Student: The target is the Na+-translocating membrane potential-generating system MpsC domain-containing protein from Peptoniphilus.

Target sequence: MNSIIKKEEIKAREISDELMYYFFSENIHTFSIYVTFYEDHFIISARGKTKTPPKSVDDLMFIMNSKRMSEVEDYYDGILGFGHTGSDYNILGTLIDEASVTFEDEILNFVIRRNF

Starting nanobody, numbered sequentially: QVQLVESGGGSVQAGGSLRLSCAASGQALSTLAGGWFRQAPGKEREGVAALSARLDVTYYADSVKGRFTVSLDNAKNTVYLQMNSLKPEDTALYYCAASDRKAVSFSGLRGYDYWGQGTQVTVSA

Every structure and binding outcome here is a prediction, with no measurement behind it.

Does Lys102Asn + Phe106Leu in the binder favour predicted binding or disfavour it?

Tutor: Disfavours it heavily. In CDR3, Lys102 hydrogen-bonds to the backbone of target Met64, Ser66, Gly93 and Ile96, while Phe106 rests against target Ser100. Asparagine is probably too short to replace lysine's reach, but the mutant has no reliable pose and neither substitution is isolated. The starting design remains the parent sequence.

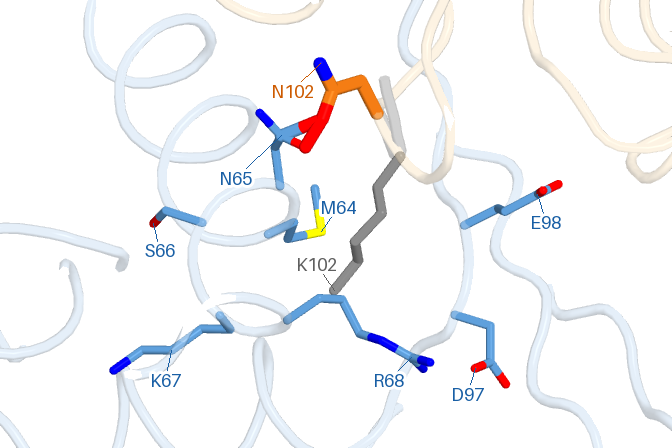
Lys102Asn, with the old side chain gray, the new one orange, and target residues including Met64, Asn65 and Ser66 blue. Only one of the repeated predictions is pictured each time, with dashes for its possible hydrogen bonds; only those that persist from model to model count as bonds in the text.

Student: Is predicted binding stronger or weaker with Leu55Ile + Arg101Ser + Ala103Leu?

Tutor: Much weaker. CDR2's Leu55 nestles among target strand residues including Ala99, Ser100 and Val111. In CDR3, Ala103 meets target Met61 and Met64, and Arg101 only grazes target Asn65. Reshaping position 55 or enlarging 103 could spoil a close fit, though the mutant's placement is too uncertain to tell.

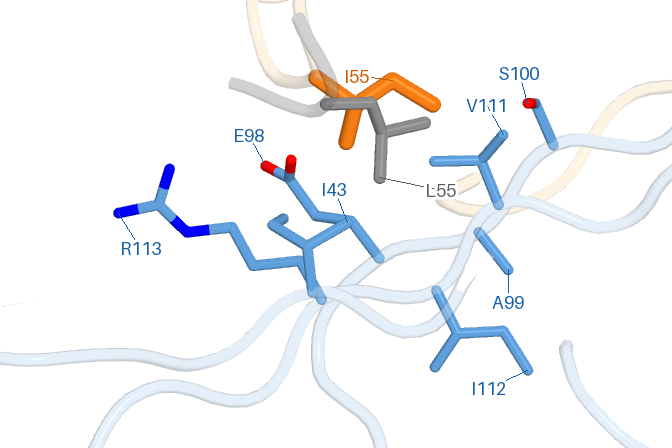
Leu55Ile beside target Ala99, Ser100 and Val111.

Student: Would Arg54Gln + Phe106Lys be expected to bind less well than the parent sequence?

Tutor: Yes, far less well, with no dependable pose. Neutral glutamine cannot keep the salt bridge from CDR2's Arg54 to target Glu98, and lysine puts a charge where Phe106 meets target Ser100. Either could be costly.

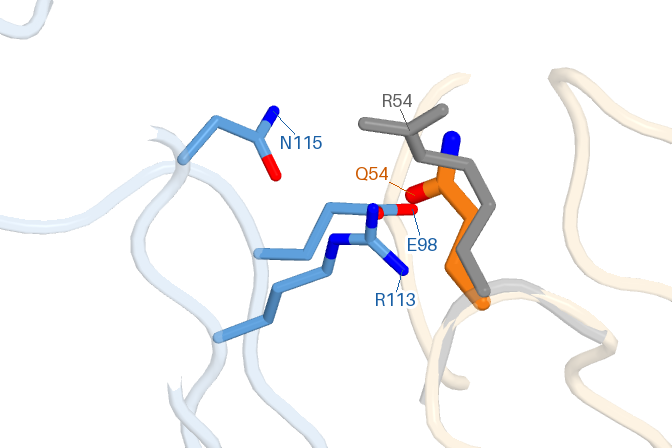
Arg54Gln overlaid on the parent pose, near target Glu98 and Arg113.

Student: Does Arg54Lys + Arg101Pro strengthen the binder's modelled hold?

Tutor: No, it weakens greatly, and the docking is unresolved. Lysine keeps the charge that suits target Glu98 but has less reach. Proline could distort CDR3 just before Lys102, however little Arg101 itself touches.

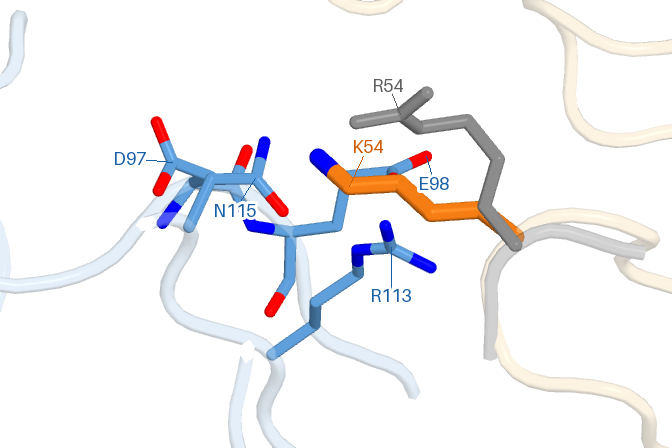
Arg54Lys overlaid on the parent pose, near target Glu98 and Arg113.

Student: I need a predicted binder at least as good as the parent sequence. Does Arg54Phe clear that bar?

Tutor: No, it falls short. Phenylalanine avoids the like charge between Arg54 and target Arg113, but cannot form a salt bridge with target Glu98. No trustworthy pose emerges, yet this lone substitution suggests arginine is worth keeping despite its positive neighbour.

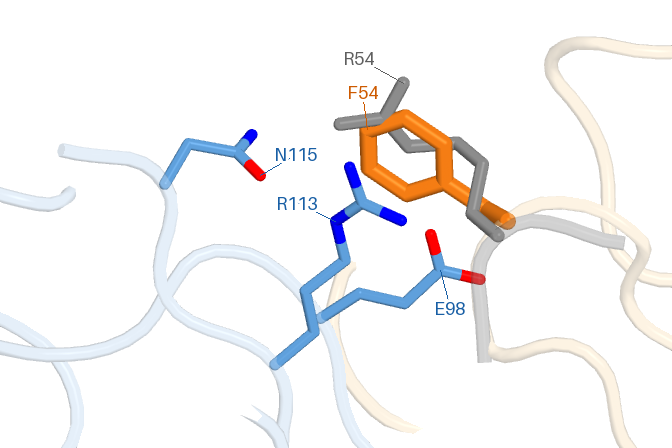
Arg54Phe beside target Glu98 and Arg113.

Student: Is Leu109Pro deleterious to predicted binding?

Tutor: No, it is advantageous, and this mutant becomes the parent sequence. Neither residue at this CDR3 position makes lasting contact with the target. Elsewhere, binder Tyr59 gains a hydrogen bond to target Glu104, Ser105 gains one to target Val101's backbone, and Val104 meets target Ser100, while Arg54 stops leaning on target Arg113. Proline may steady the loop in a useful shape.

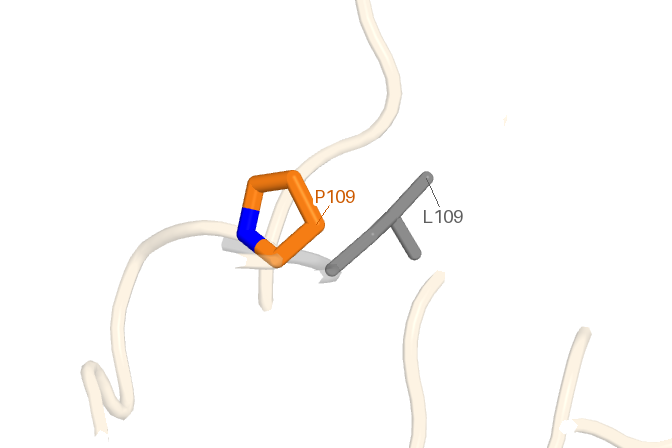
Leu109Pro, with no target residue close enough to draw.

Student: Does Val57Ile + Tyr59Ser + Ala103Val help or hurt predicted binding?

Tutor: It hurts. Binder Val57 touches target Val111, and Tyr59 lies against target Thr102 while bonding to Glu104. Serine gives up that ring and its reach, and valine at 103 may crowd target Met61 and Met64. Without a credible pose, the blame stays undivided.

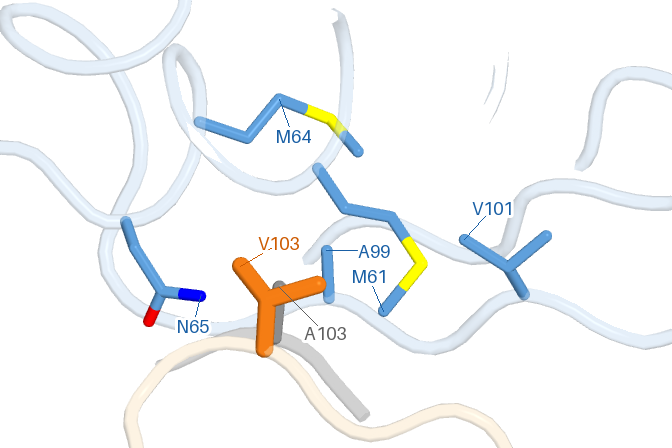
Ala103Val near target Met61, Met64 and Asn65.

Student: Which word fits the computed binding of Ser105Leu + Phe106Leu, stronger or weaker?

Tutor: Stronger, by a wide margin, making this the new parent sequence. Leu105 trades serine's hydrogen bond for nonpolar contact with target Met61 and Val101. Leu106 keeps the backbone pairing with Val101 and touches target Thr102 as well as Ser100. Some CDR2 contacts also shift. Covering the greasy patch between helix and strand plausibly helps, though the two leucines share the credit. Phe106Leu also appeared alongside Lys102Asn, so that earlier loss now points more towards the asparagine.

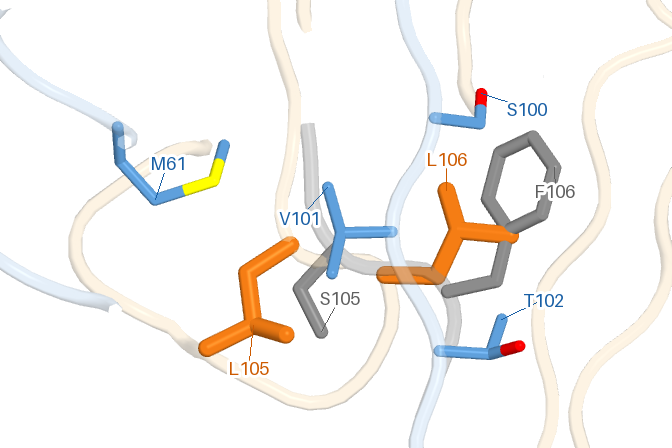
Ser105Leu + Phe106Leu with target Met61, Ser100, Val101 and Thr102.

Student: Would Arg101Asn + Lys102Glu bind less well in the model than the parent sequence?

Tutor: Yes, far less well, and it cannot be placed with confidence. Arg101 only brushes the target, so suspicion falls on Lys102. Its positive tip suits a cluster of target backbone oxygens, which glutamate would be expected to repel, as would nearby target Asp97.

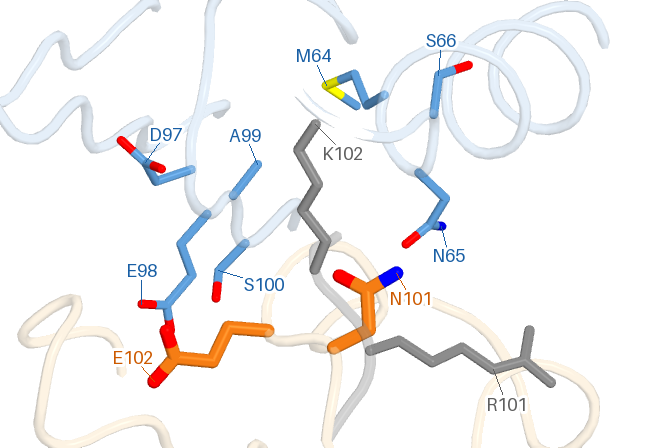
Arg101Asn + Lys102Glu overlaid on the parent pose, near target Met64, Asn65 and Asp97.

Student: Does Arg54Gly + Leu106Arg tighten the predicted grip?

Tutor: No, it loosens sharply, leaving no settled pose. Glycine removes the side chain that pairs with target Glu98, while arginine brings bulk and charge to Leu106's place against target Ser100 and Thr102. Both may contribute.

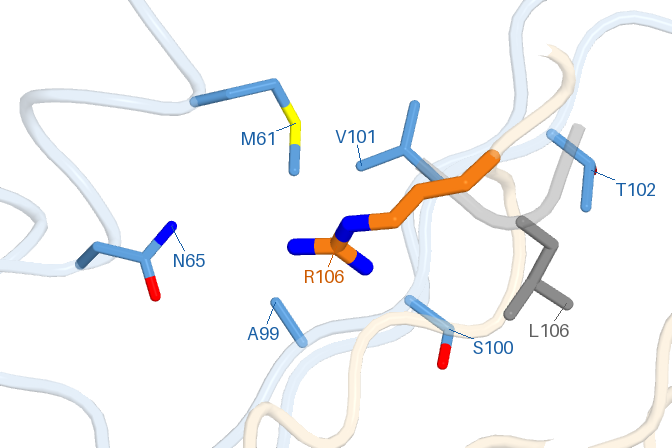
Leu106Arg overlaid on the parent pose, near target Ser100, Val101 and Thr102.

Student: Is Val57Gly + Arg101Phe + Leu106Lys predicted to at least match the parent sequence?

Tutor: No, it falls far short. Glycine removes the side chain with which binder Val57 touches target Ser100 and Val111, position 106 again takes a charge, and phenylalanine replaces the lightly engaged Arg101. Lost nonpolar contact is a plausible cause, but the pose is too doubtful to confirm it.

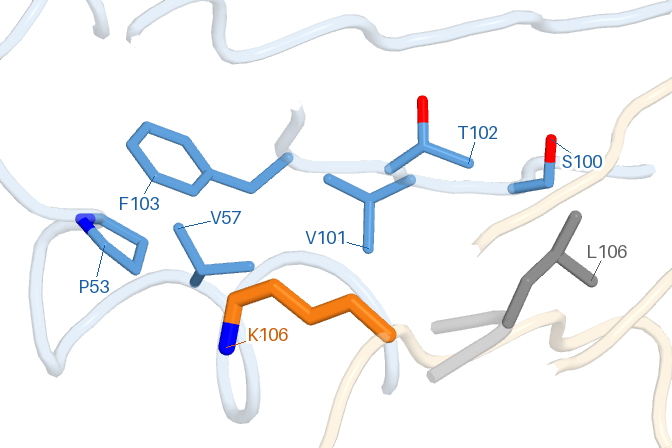
Leu106Lys near target Ser100, Val101 and Thr102.

Student: Is Val57Ile alone deleterious to modelled binding?

Tutor: Yes, deleterious. Binder Ile57 still touches target Val111, but exchanges contact with target Ser100 for Thr102. That swap does not clearly explain the loss; perhaps the extra carbon fits less well against the strands.

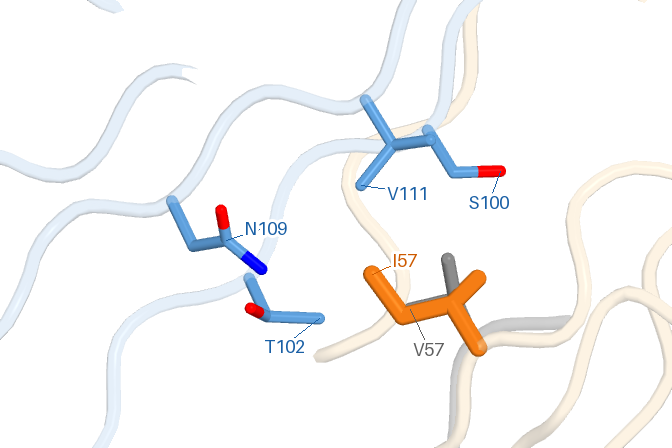
Val57Ile with target Ser100, Thr102 and Val111.

Student: Do the predictions favour or disfavour Lys102His + Ala103Gln?

Tutor: They strongly disfavour it, and give no firm pose. Histidine is shorter than lysine and mostly uncharged, so it probably cannot reproduce those bonds to the target backbone. Glutamine also needs more room than Ala103 beside target Met64.

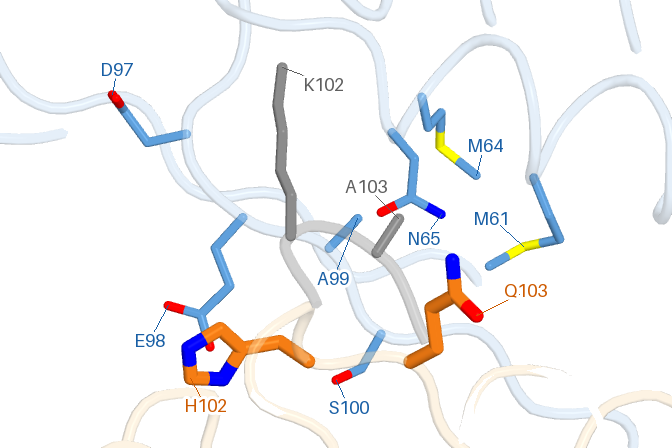
Lys102His + Ala103Gln overlaid on the parent pose, near target Met64, Asn65 and Asp97.

Student: Should I expect stronger or weaker binding from Arg54Lys + Leu105Pro?

Tutor: Much weaker. Lys54 keeps the modelled salt bridge to target Glu98, but Pro105 only skims target Met61 and Val101, which leucine covered. Binder Val57 and Tyr59 also lose contact with target Ser100 and Glu104, respectively. Proline looks the likelier cause, without clearing lysine.

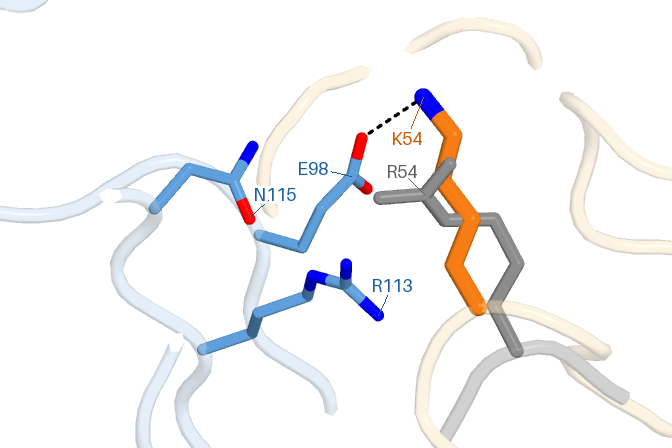
Arg54Lys beside target Glu98 and Arg113.

Student: Would Arg54Asn + Leu105Phe + Leu106Asp be predicted to bind less well than the parent sequence?

Tutor: Yes, far less well. Asn54 hydrogen-bonds to target Glu98, Phe105 reaches target Val57 as well as Met61 and Val101, and Asp106 hydrogen-bonds to target Ser100. However, the salt bridges from binder positions 54 and 65 to target Glu98 and Glu104 disappear. New hydrogen bonds may not repay those losses, or the cost of placing aspartate against an acidic surface.

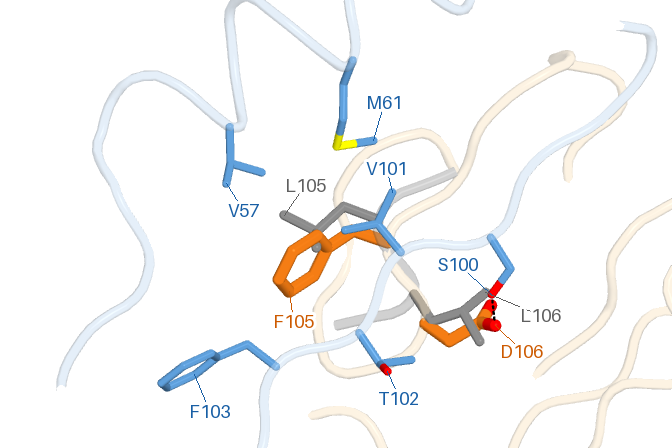
Leu105Phe + Leu106Asp with target Val57, Met61, Ser100 and Val101.

Student: Does Thr58Arg + Leu106Tyr strengthen computed binding?

Tutor: No, binding gets much weaker. CDR2's Thr58 lightly touches target Thr102 and Glu104, whereas arginine finds no stable partner. Tyr106 still meets target Ser100 and Thr102 but loses the backbone pairing with Val101. The larger side chain may push the loop off that strand, though Arg58 could also matter.

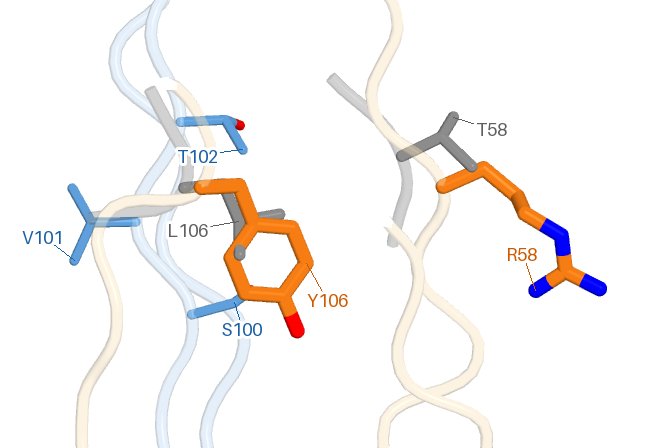
Thr58Arg + Leu106Tyr with target Ser100, Val101 and Thr102.

Student: Does Leu55Ser + Leu106Trp reach the parent sequence's predicted standard?

Tutor: No, it misses badly, with no convincing docking. Serine would forfeit much of Leu55's broad contact around target Ala99 and Val111, and tryptophan may be too bulky beside target Ser100 and Thr102.

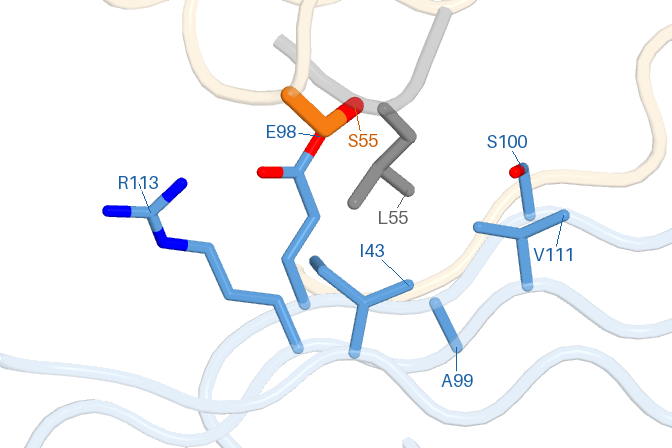
Leu55Ser near target Ala99, Ser100 and Val111.

Student: Is Asp100Ser + Gly108Ser + Gly111Ser deleterious to predicted binding?

Tutor: No, it is advantageous, and becomes the parent sequence. None of these CDR3 positions held the target steadily before, and now only Ser111 grazes target Met61. Binder Tyr60 gains a backbone hydrogen bond to target Glu104, while Leu106 leaves target Ser100. The contacts explain little. Replacing glycines may stiffen the loop, and removing aspartate may suit the acidic surface, but neither effect is isolated.

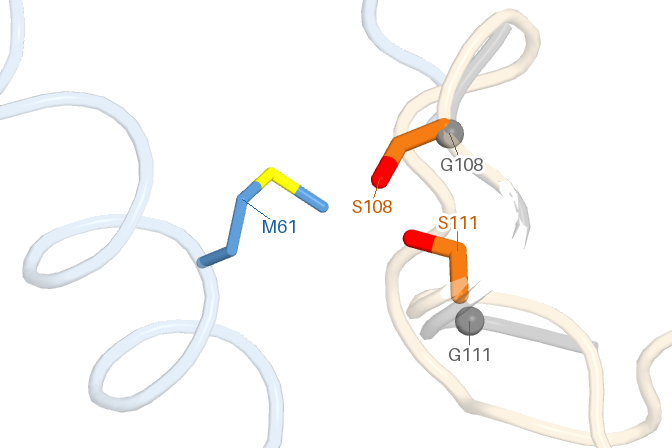
Gly108Ser and Gly111Ser, with target Met61.

Student: Which design is best overall?

Tutor: That one, with Asp100Ser + Ser105Leu + Phe106Leu + Gly108Ser + Leu109Pro + Gly111Ser relative to the start. It is predicted to bind far better than the starting nanobody, with a confidently modelled interface.

Its sequence is: QVQLVESGGGSVQAGGSLRLSCAASGQALSTLAGGWFRQAPGKEREGVAALSARLDVTYYADSVKGRFTVSLDNAKNTVYLQMNSLKPEDTALYYCAASSRKAVLLSSPRSYDYWGQGTQVTVSA

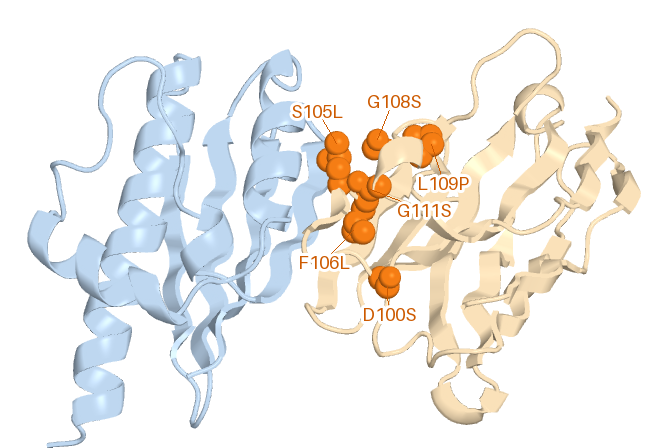
The whole final complex, target pale blue and binder pale orange, with side chains that differ from the start as orange spheres.

Student: What does this target want from a binder?

Tutor: The predictions favour a CDR3 whose backbone pairs with the target strand at Ala99 and Val101. Along that loop they favour long, positive Lys102 reaching target backbone oxygens, small Ala103 beside target Met64, and leucines at 105 and 106 covering target Met61, Val101 and Thr102. Proline at 109 and the serine trio help with little direct contact, possibly through loop shape.

In CDR2 they favour Arg54 opposite target Glu98, nonpolar Leu55 and compact Val57 against target Val111, and Tyr59 over target Thr102 and Glu104. Binder Lys65 and Arg110 add salt bridges to target Glu104 and Asp58, respectively, though neither is varied.

The clearest substitutions to avoid are Arg54Phe and Val57Ile, each unfavourable alone. On evidence from combined substitutions only, the predictions also discourage replacing Lys102 or Leu55, enlarging Ala103, putting proline at 105, and placing a charge or a large aromatic ring at 106.